Q: The target is a bacterial RelE/StbE family addiction module toxin.

Its sequence: MYEVMTTKHFDKRLAGLPVNLQKRIVGKILEVAADPYAPNNNLKKLQGTQGYRLRVGDWRIIYELQDERLVMLVLEIDSRGGIYK

The starting minibinder: QGFPPKILILVLYYKAQGNSAEQILEKLKARPELTKKQKMDGADIMANLFDLSDEEARRYKQIVKDQN

The predicted pose of the binder on its target:
Amino acid sequence: MYEVMTTKHFDKRLAGLPVNLQKRIVGKILEVAADPYAPNNNLKKLQGTQGYRLRVGDWRIIYELQDERLVMLVLEIDSRGGIYK
Amino acid sequence: QGFPPKILILVLYYKAQGNSAEQILEKLKARPELTKKQKMDGADIMANLFDLSDEEARRYKQIVKDQN
Repeated sequence: MYEVMTTKHFDKRLAGLPVNLQKRIVGKILEVAADPYAPNNNLKKLQGTQGYRLRVGDWRIIYELQDERLVMLVLEIDSRGGIYK
Repeated sequence: QGFPPKILILVLYYKAQGNSAEQILEKLKARPELTKKQKMDGADIMANLFDLSDEEARRYKQIVKDQN
């Protein structure tokens, strides 16, 4: 299982969300960290970068995989409507 | 409004490994980089995740408060 690390930007955005939404998002992140290369229709490799995008409902999470360290570095979270800026 | 993400992620990580609420509390206590406040936040998160009674939640918080 990859270790999940987060940026301060992600942490600040996530901390402002309701608890049930936080639990849902973090649960999906940990699901990816358990097997990051497993087929998953909610994942997309971002072309020209080392990054990936995970979709959770209306939320998009940007992360990188550092295979040498077994780390999933979660960089950013955003919503389509910008409701939780 | 929500839980602090670093502690939420850590508690959910331990829970996914099959740890009980008491085992998670011991793991949090053993982490020297966590502040007492972060460990107290962990107790609140566990109360939510494990549906702990108010008495159990107070007990966990007291154990954190009594740690050196």

All structures and outcomes here come from computational predictions of the interface, not from measurements.

In the first round, what does changing binder Tyr13 to Ala do?

A: Predicted binding is much stronger, and this variant becomes the reference, the design against which new substitutions are compared. Tyr13, in the binder's first helix, rests against target Met1, whereas alanine meets Leu30 on a target helix. The small methyl group may let the helices fit together in a way the bulky ring hinders.

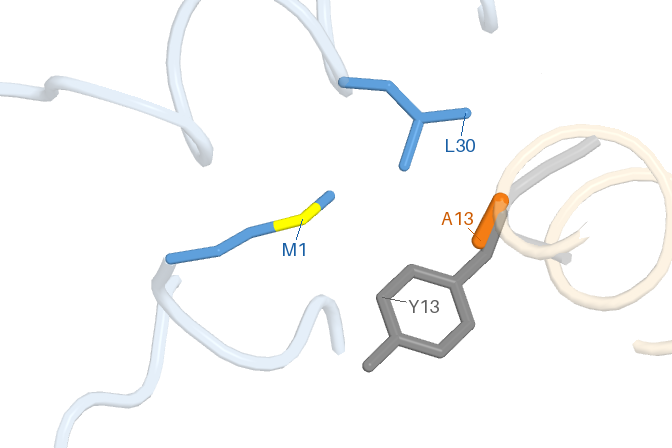
Binder Tyr13 to Ala, with the old side chain in gray, the new one in orange, and target Met1 and Leu30 in blue. Here and below, any dashes link polar atoms that lie close in one sampled model; the text counts only contacts that most of the models share.

Q: What about Asn48 to Leu, in the binder's third helix?

A: Predicted affinity falls sharply, so the reference keeps Asn48. The asparagine forms a hydrogen bond with target Lys23. Leucine is similar in size, but its side chain cannot accept that bond, which may explain the loss. The variant has no reliably modelled binding position, so its own contacts are unknown.

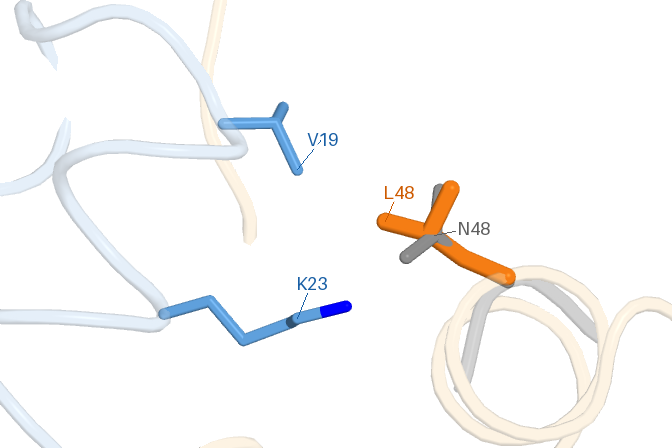
Binder Asn48 to Leu, beside target Val19 and Lys23.

Q: How does Met46 to Ile fare, in the same helix?

A: It strengthens predicted binding, and Ile46 joins Ala13 in the reference. Neither methionine nor isoleucine makes a consistent contact with the target here, so the contacts do not explain the gain. An effect on the binder's own packing is possible.

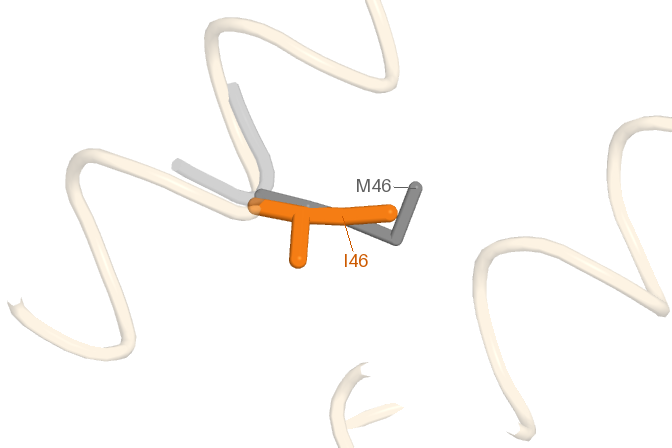
Binder Met46 to Ile, with no target residue near enough to be drawn.

Q: What happens when binder Gly2 changes to Leu?

A: Predicted binding is far weaker, and Gly2 stays. In the binder's opening loop, the glycine backbone makes a hydrogen bond to the backbone of target Ala15. With leucine, the binder cannot be placed with confidence. Glycine allows close approaches and backbone angles that other residues resist, and this bond may depend on that freedom.

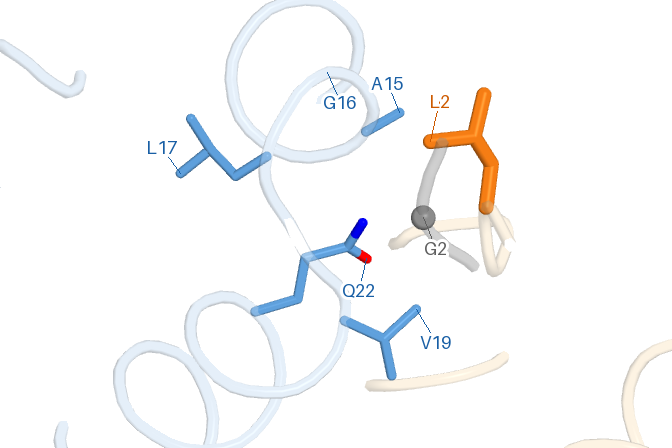
Binder Gly2 to Leu, with target Ala15, Gly16, Leu17, Val19 and Gln22.

Q: And Phe3 to His, next along that loop?

A: This round brings a large fall in predicted affinity, leaving the reference as it is. Phe3 lies against target Val19 while its backbone hydrogen bonds to target Gln22. The histidine variant has no dependable modelled arrangement. Histidine offers the same backbone groups, so the likelier problem is that its smaller, more polar ring is a poor partner for valine.

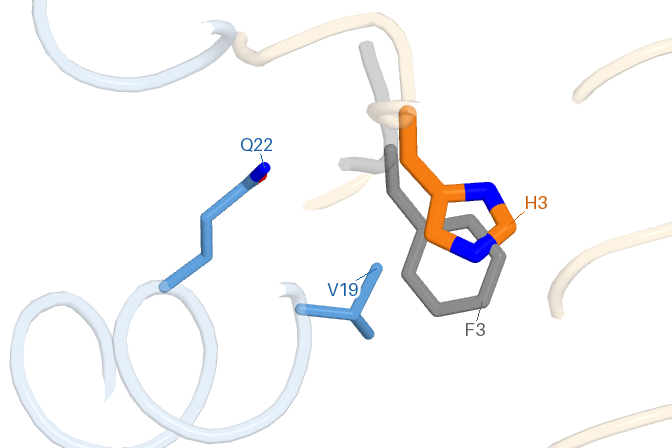
Binder Phe3 to His, near target Val19 and Gln22.

Q: Back in the binder's first helix, what does Ile9 to Leu do?

A: It makes predicted binding much weaker, and Ile9 is retained. Isoleucine sits against Val4 on a target strand and Val26 on a target helix. Leucine keeps those partners and also reaches target Leu30, so lost contacts are not the explanation. Shape may be, since isoleucine branches at the beta carbon, next to the backbone, and leucine carries its bulk farther out.

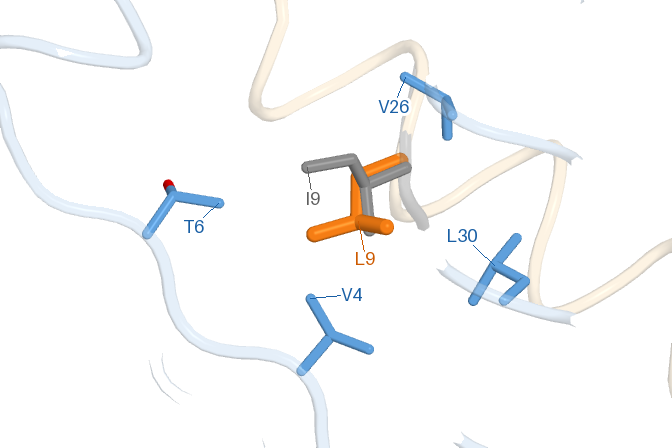
Binder Ile9 to Leu, among target Val4, Thr6, Val26 and Leu30.

Q: What is the result of Pro5 to Gln, early in that helix?

A: Predicted affinity drops steeply, so the substitution is set aside. Pro5 nestles against Asp11, Leu14 and Ala15 on a target helix, while the glutamine variant's placement is uncertain. Proline's compact ring probably both fits this surface and steadies the start of the binder helix, roles less suited to a flexible polar chain.

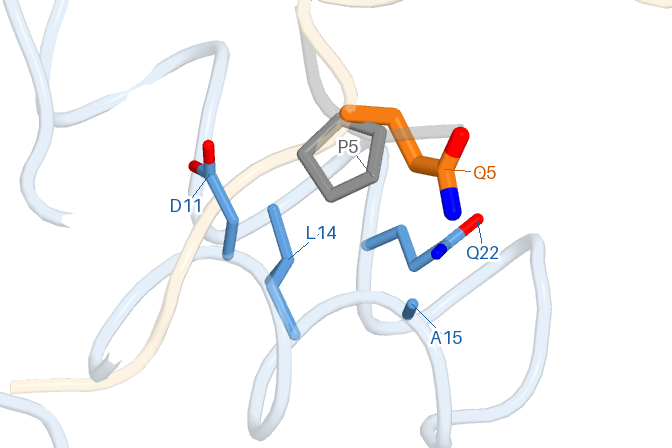
Binder Pro5 to Gln, laid onto the reference's pose, with target Asp11, Leu14, Ala15 and Gln22.

Q: Farther along the helix, how about Ala16 to Met?

A: Predicted affinity rises, and Met16 is carried forward with Ala13 and Ile46. Alanine has no lasting contact with the target, but methionine reaches target Leu30 and Glu31. Binder Leu12 also gains contact with Leu30. The long, flexible, nonpolar side chain appears to extend the hydrophobic face that the binder presents to this target helix.

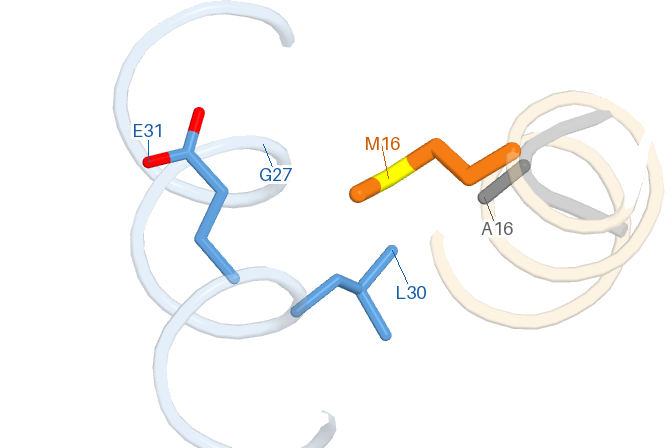
Binder Ala16 to Met, alongside target Gly27, Leu30 and Glu31.

Q: What comes of Gln1 to Asn, at the binder's tip?

A: Predicted binding is about the same, and the reference keeps Gln1. Glutamine only grazes the target from Ala15 through Val19. The shorter asparagine brushes the same stretch except for Pro18. Such light contacts seem to contribute little with either amide.

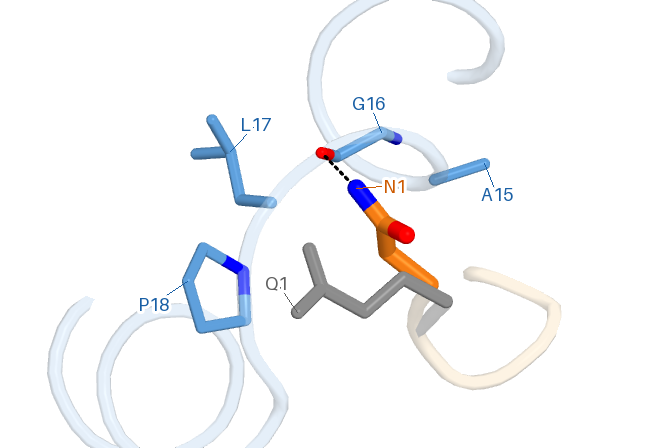
Binder Gln1 to Asn, near target Ala15, Gly16, Leu17 and Pro18.

Q: How does the binder respond to Pro5 to Thr?

A: Its predicted binding is weaker, so proline stays. Threonine still meets target Asp11 and Leu14, trades Ala15 for Phe10, and hydrogen bonds to the backbone of Asp11. Binder Lys6 also gains a hydrogen bond to the backbone of target Thr6. These additions apparently do not make up for the fit or rigidity of the proline ring.

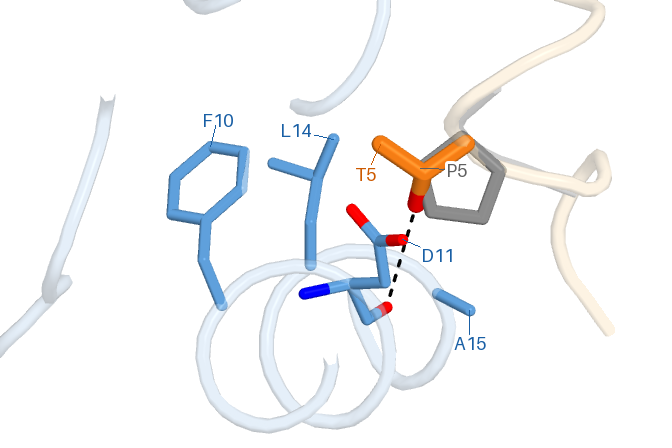
Binder Pro5 to Thr, with target Phe10, Asp11, Leu14 and Ala15.

Q: What does the round with binder Ile9 to Ser show?

A: A large loss of predicted affinity, and the reference is unchanged. Where isoleucine spans target Val4 and Val26, serine yields no trustworthy model of the complex. It is small and polar, so it would probably cover those hydrophobic side chains poorly.

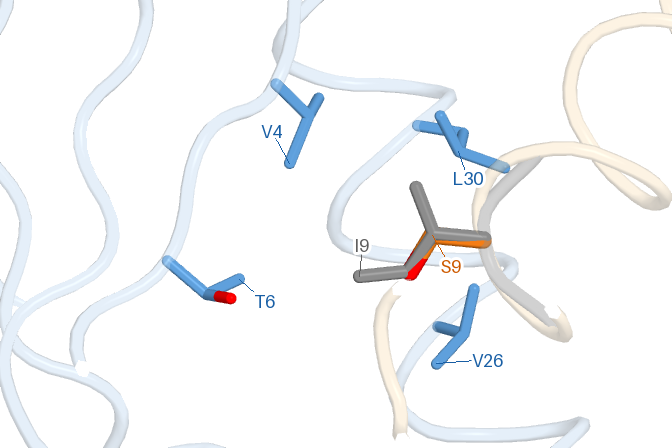
Binder Ile9 to Ser, laid onto the reference's pose, with target Val4, Thr6, Val26 and Leu30.

Q: And Val64 to Ala, in the binder's fourth helix?

A: Predicted affinity is essentially level, and Val64 remains. Neither residue holds a contact with the target. Elsewhere, binder Gly2 picks up a backbone-to-backbone hydrogen bond with target Leu17, but this brings no evident benefit.

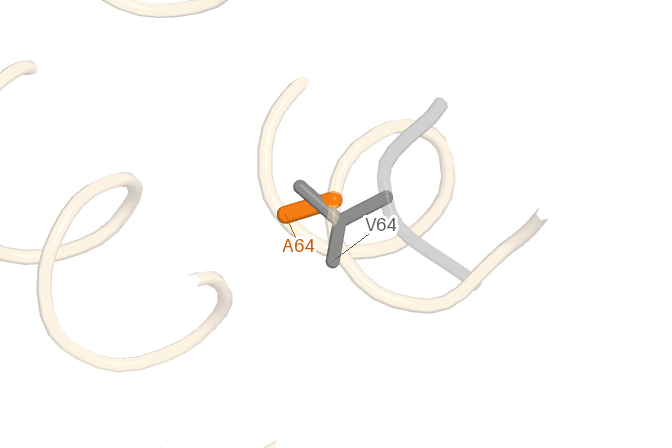
Binder Val64 to Ala, with no target residue close enough to show.

Q: What if binder Gln1 changes to Arg?

A: There is little change in predicted binding, so the substitution is not kept. Arginine skims only target Ala15 and Val19 out of the stretch that glutamine brushes. Together with the asparagine result, this suggests that side chain length and an added positive charge matter little here.

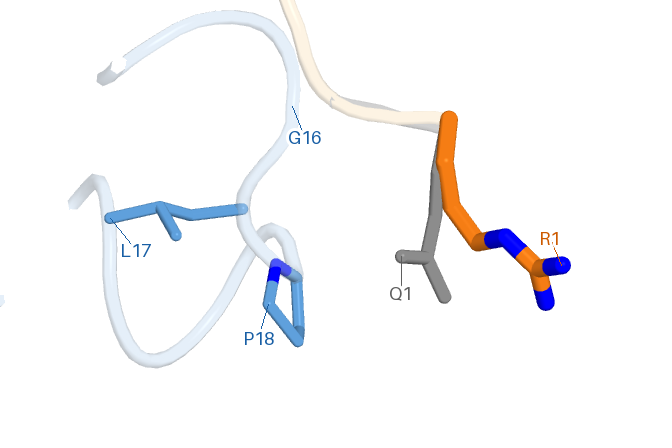
Binder Gln1 to Arg, beside target Gly16, Leu17 and Pro18.

Q: How does binder Ile9 to Thr compare with the reference?

A: Predicted affinity falls, and Ile9 stays in place. Threonine keeps the contacts with target Val4 and Val26 and shares isoleucine's beta branch, but it is smaller and brings a hydroxyl to a nonpolar patch. The loss is milder than with leucine or serine, which suggests that both branching and hydrophobic bulk count.

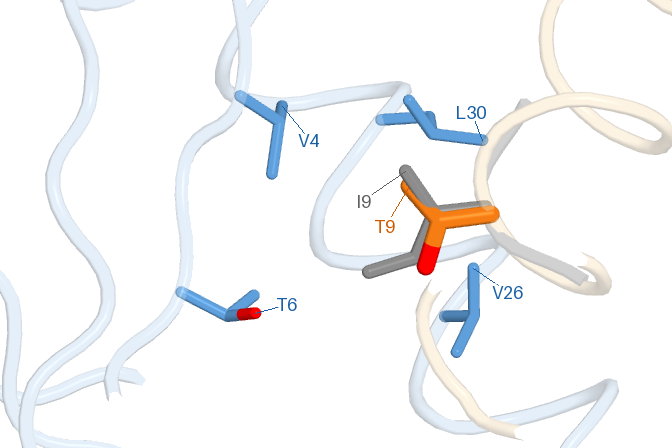
Binder Ile9 to Thr, among target Val4, Thr6, Val26 and Leu30.

Q: What about binder Pro5 to Ile?

A: Predicted binding weakens greatly, and the reference keeps proline. Isoleucine retains the contacts with target Asp11, Leu14 and Ala15 and adds Gln22, while binder Lys6 again bonds to the backbone of target Thr6. The contacts alone do not explain the loss. A nonpolar side chain is evidently not enough, which points to proline's shape or its restraint on the backbone.

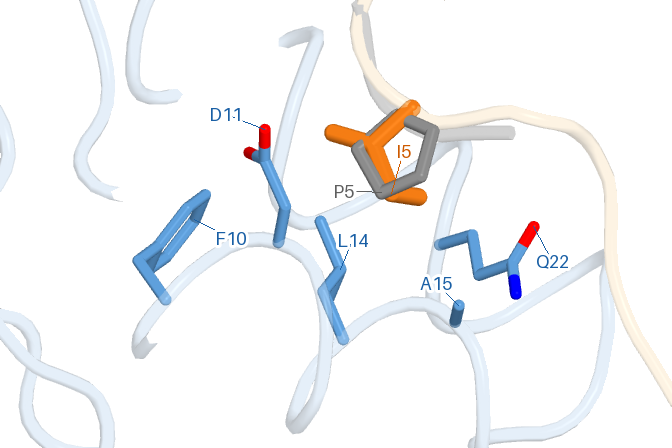
Binder Pro5 to Ile, with target Phe10, Asp11, Leu14, Ala15 and Gln22.

Q: And binder Pro5 to Arg?

A: Predicted affinity is far lower, so Pro5 is retained. Arginine could in principle pair with target Asp11, which proline touches along with Leu14 and Ala15, but no convincing bound arrangement emerges. As with the other substitutions here, losing the compact, rigid ring is a plausible cause.

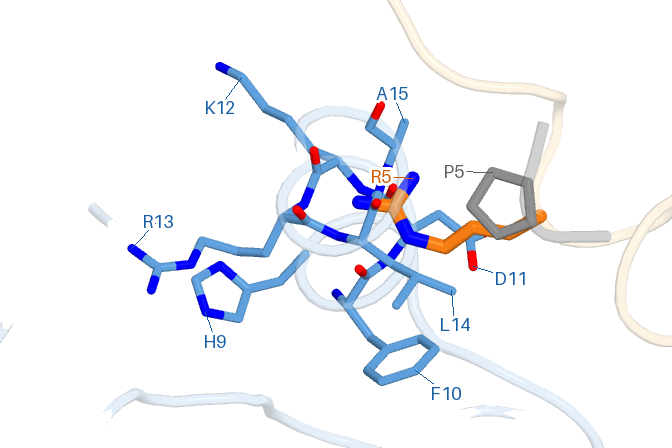
Binder Pro5 to Arg, laid onto the reference's pose, with the target stretch from His9 to Ala15.

Q: Which design comes out best overall?

A: The one combining Tyr13 to Ala, Met46 to Ile and Ala16 to Met. Its predicted binding is much stronger than that of the start, and its interface is modelled with confidence.

Its sequence: QGFPPKILILVLAYKMQGNSAEQILEKLKARPELTKKQKMDGADIIANLFDLSDEEARRYKQIVKDQN

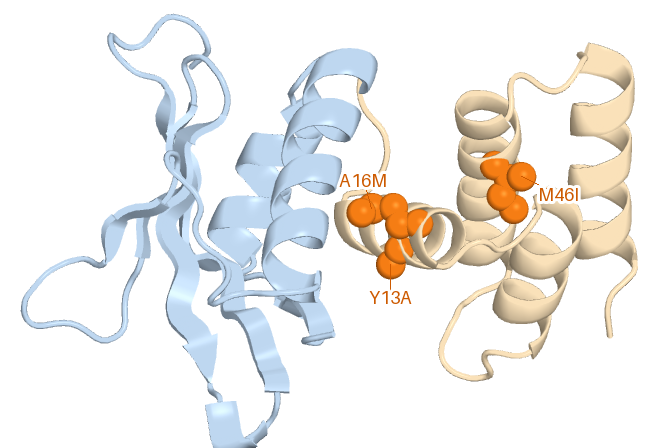
The whole final complex, with the target in pale blue, the binder in pale orange, and the changed side chains Ala13, Met16 and Ile46 as orange spheres.

Q: What does this target want from a binder?

A: The predictions favor a closely fitted hydrophobic face on the binder's first helix. Pro5 sits against target Asp11, Leu14 and Ala15, and Ile9 spans target Val4 and Val26. Leu8 meets target Gln22 and Val26, and Leu12 covers target Val26 and Leu30, though neither leucine is varied here. Around target Leu30, the preference is for a small residue at binder position 13 and a long nonpolar one at 16.

In the opening loop, they favor Gly2 for its backbone bond to target Ala15, and the nonpolar ring of Phe3 against target Val19. In the third helix, they favor polar Asn48 bonding to target Lys23, which binder Leu49 also touches. Ile46 helps without a steady target contact, while binder positions 1 and 64 tolerate the substitutions tried.

The predictions argue against replacing Pro5, adding bulk at Gly2, making Phe3 more polar, removing the amide of Asn48, or altering the branching or nonpolar character of Ile9. At binder positions 5 and 9, the shape of the side chain appears to matter more for predicted affinity than reaching additional target residues.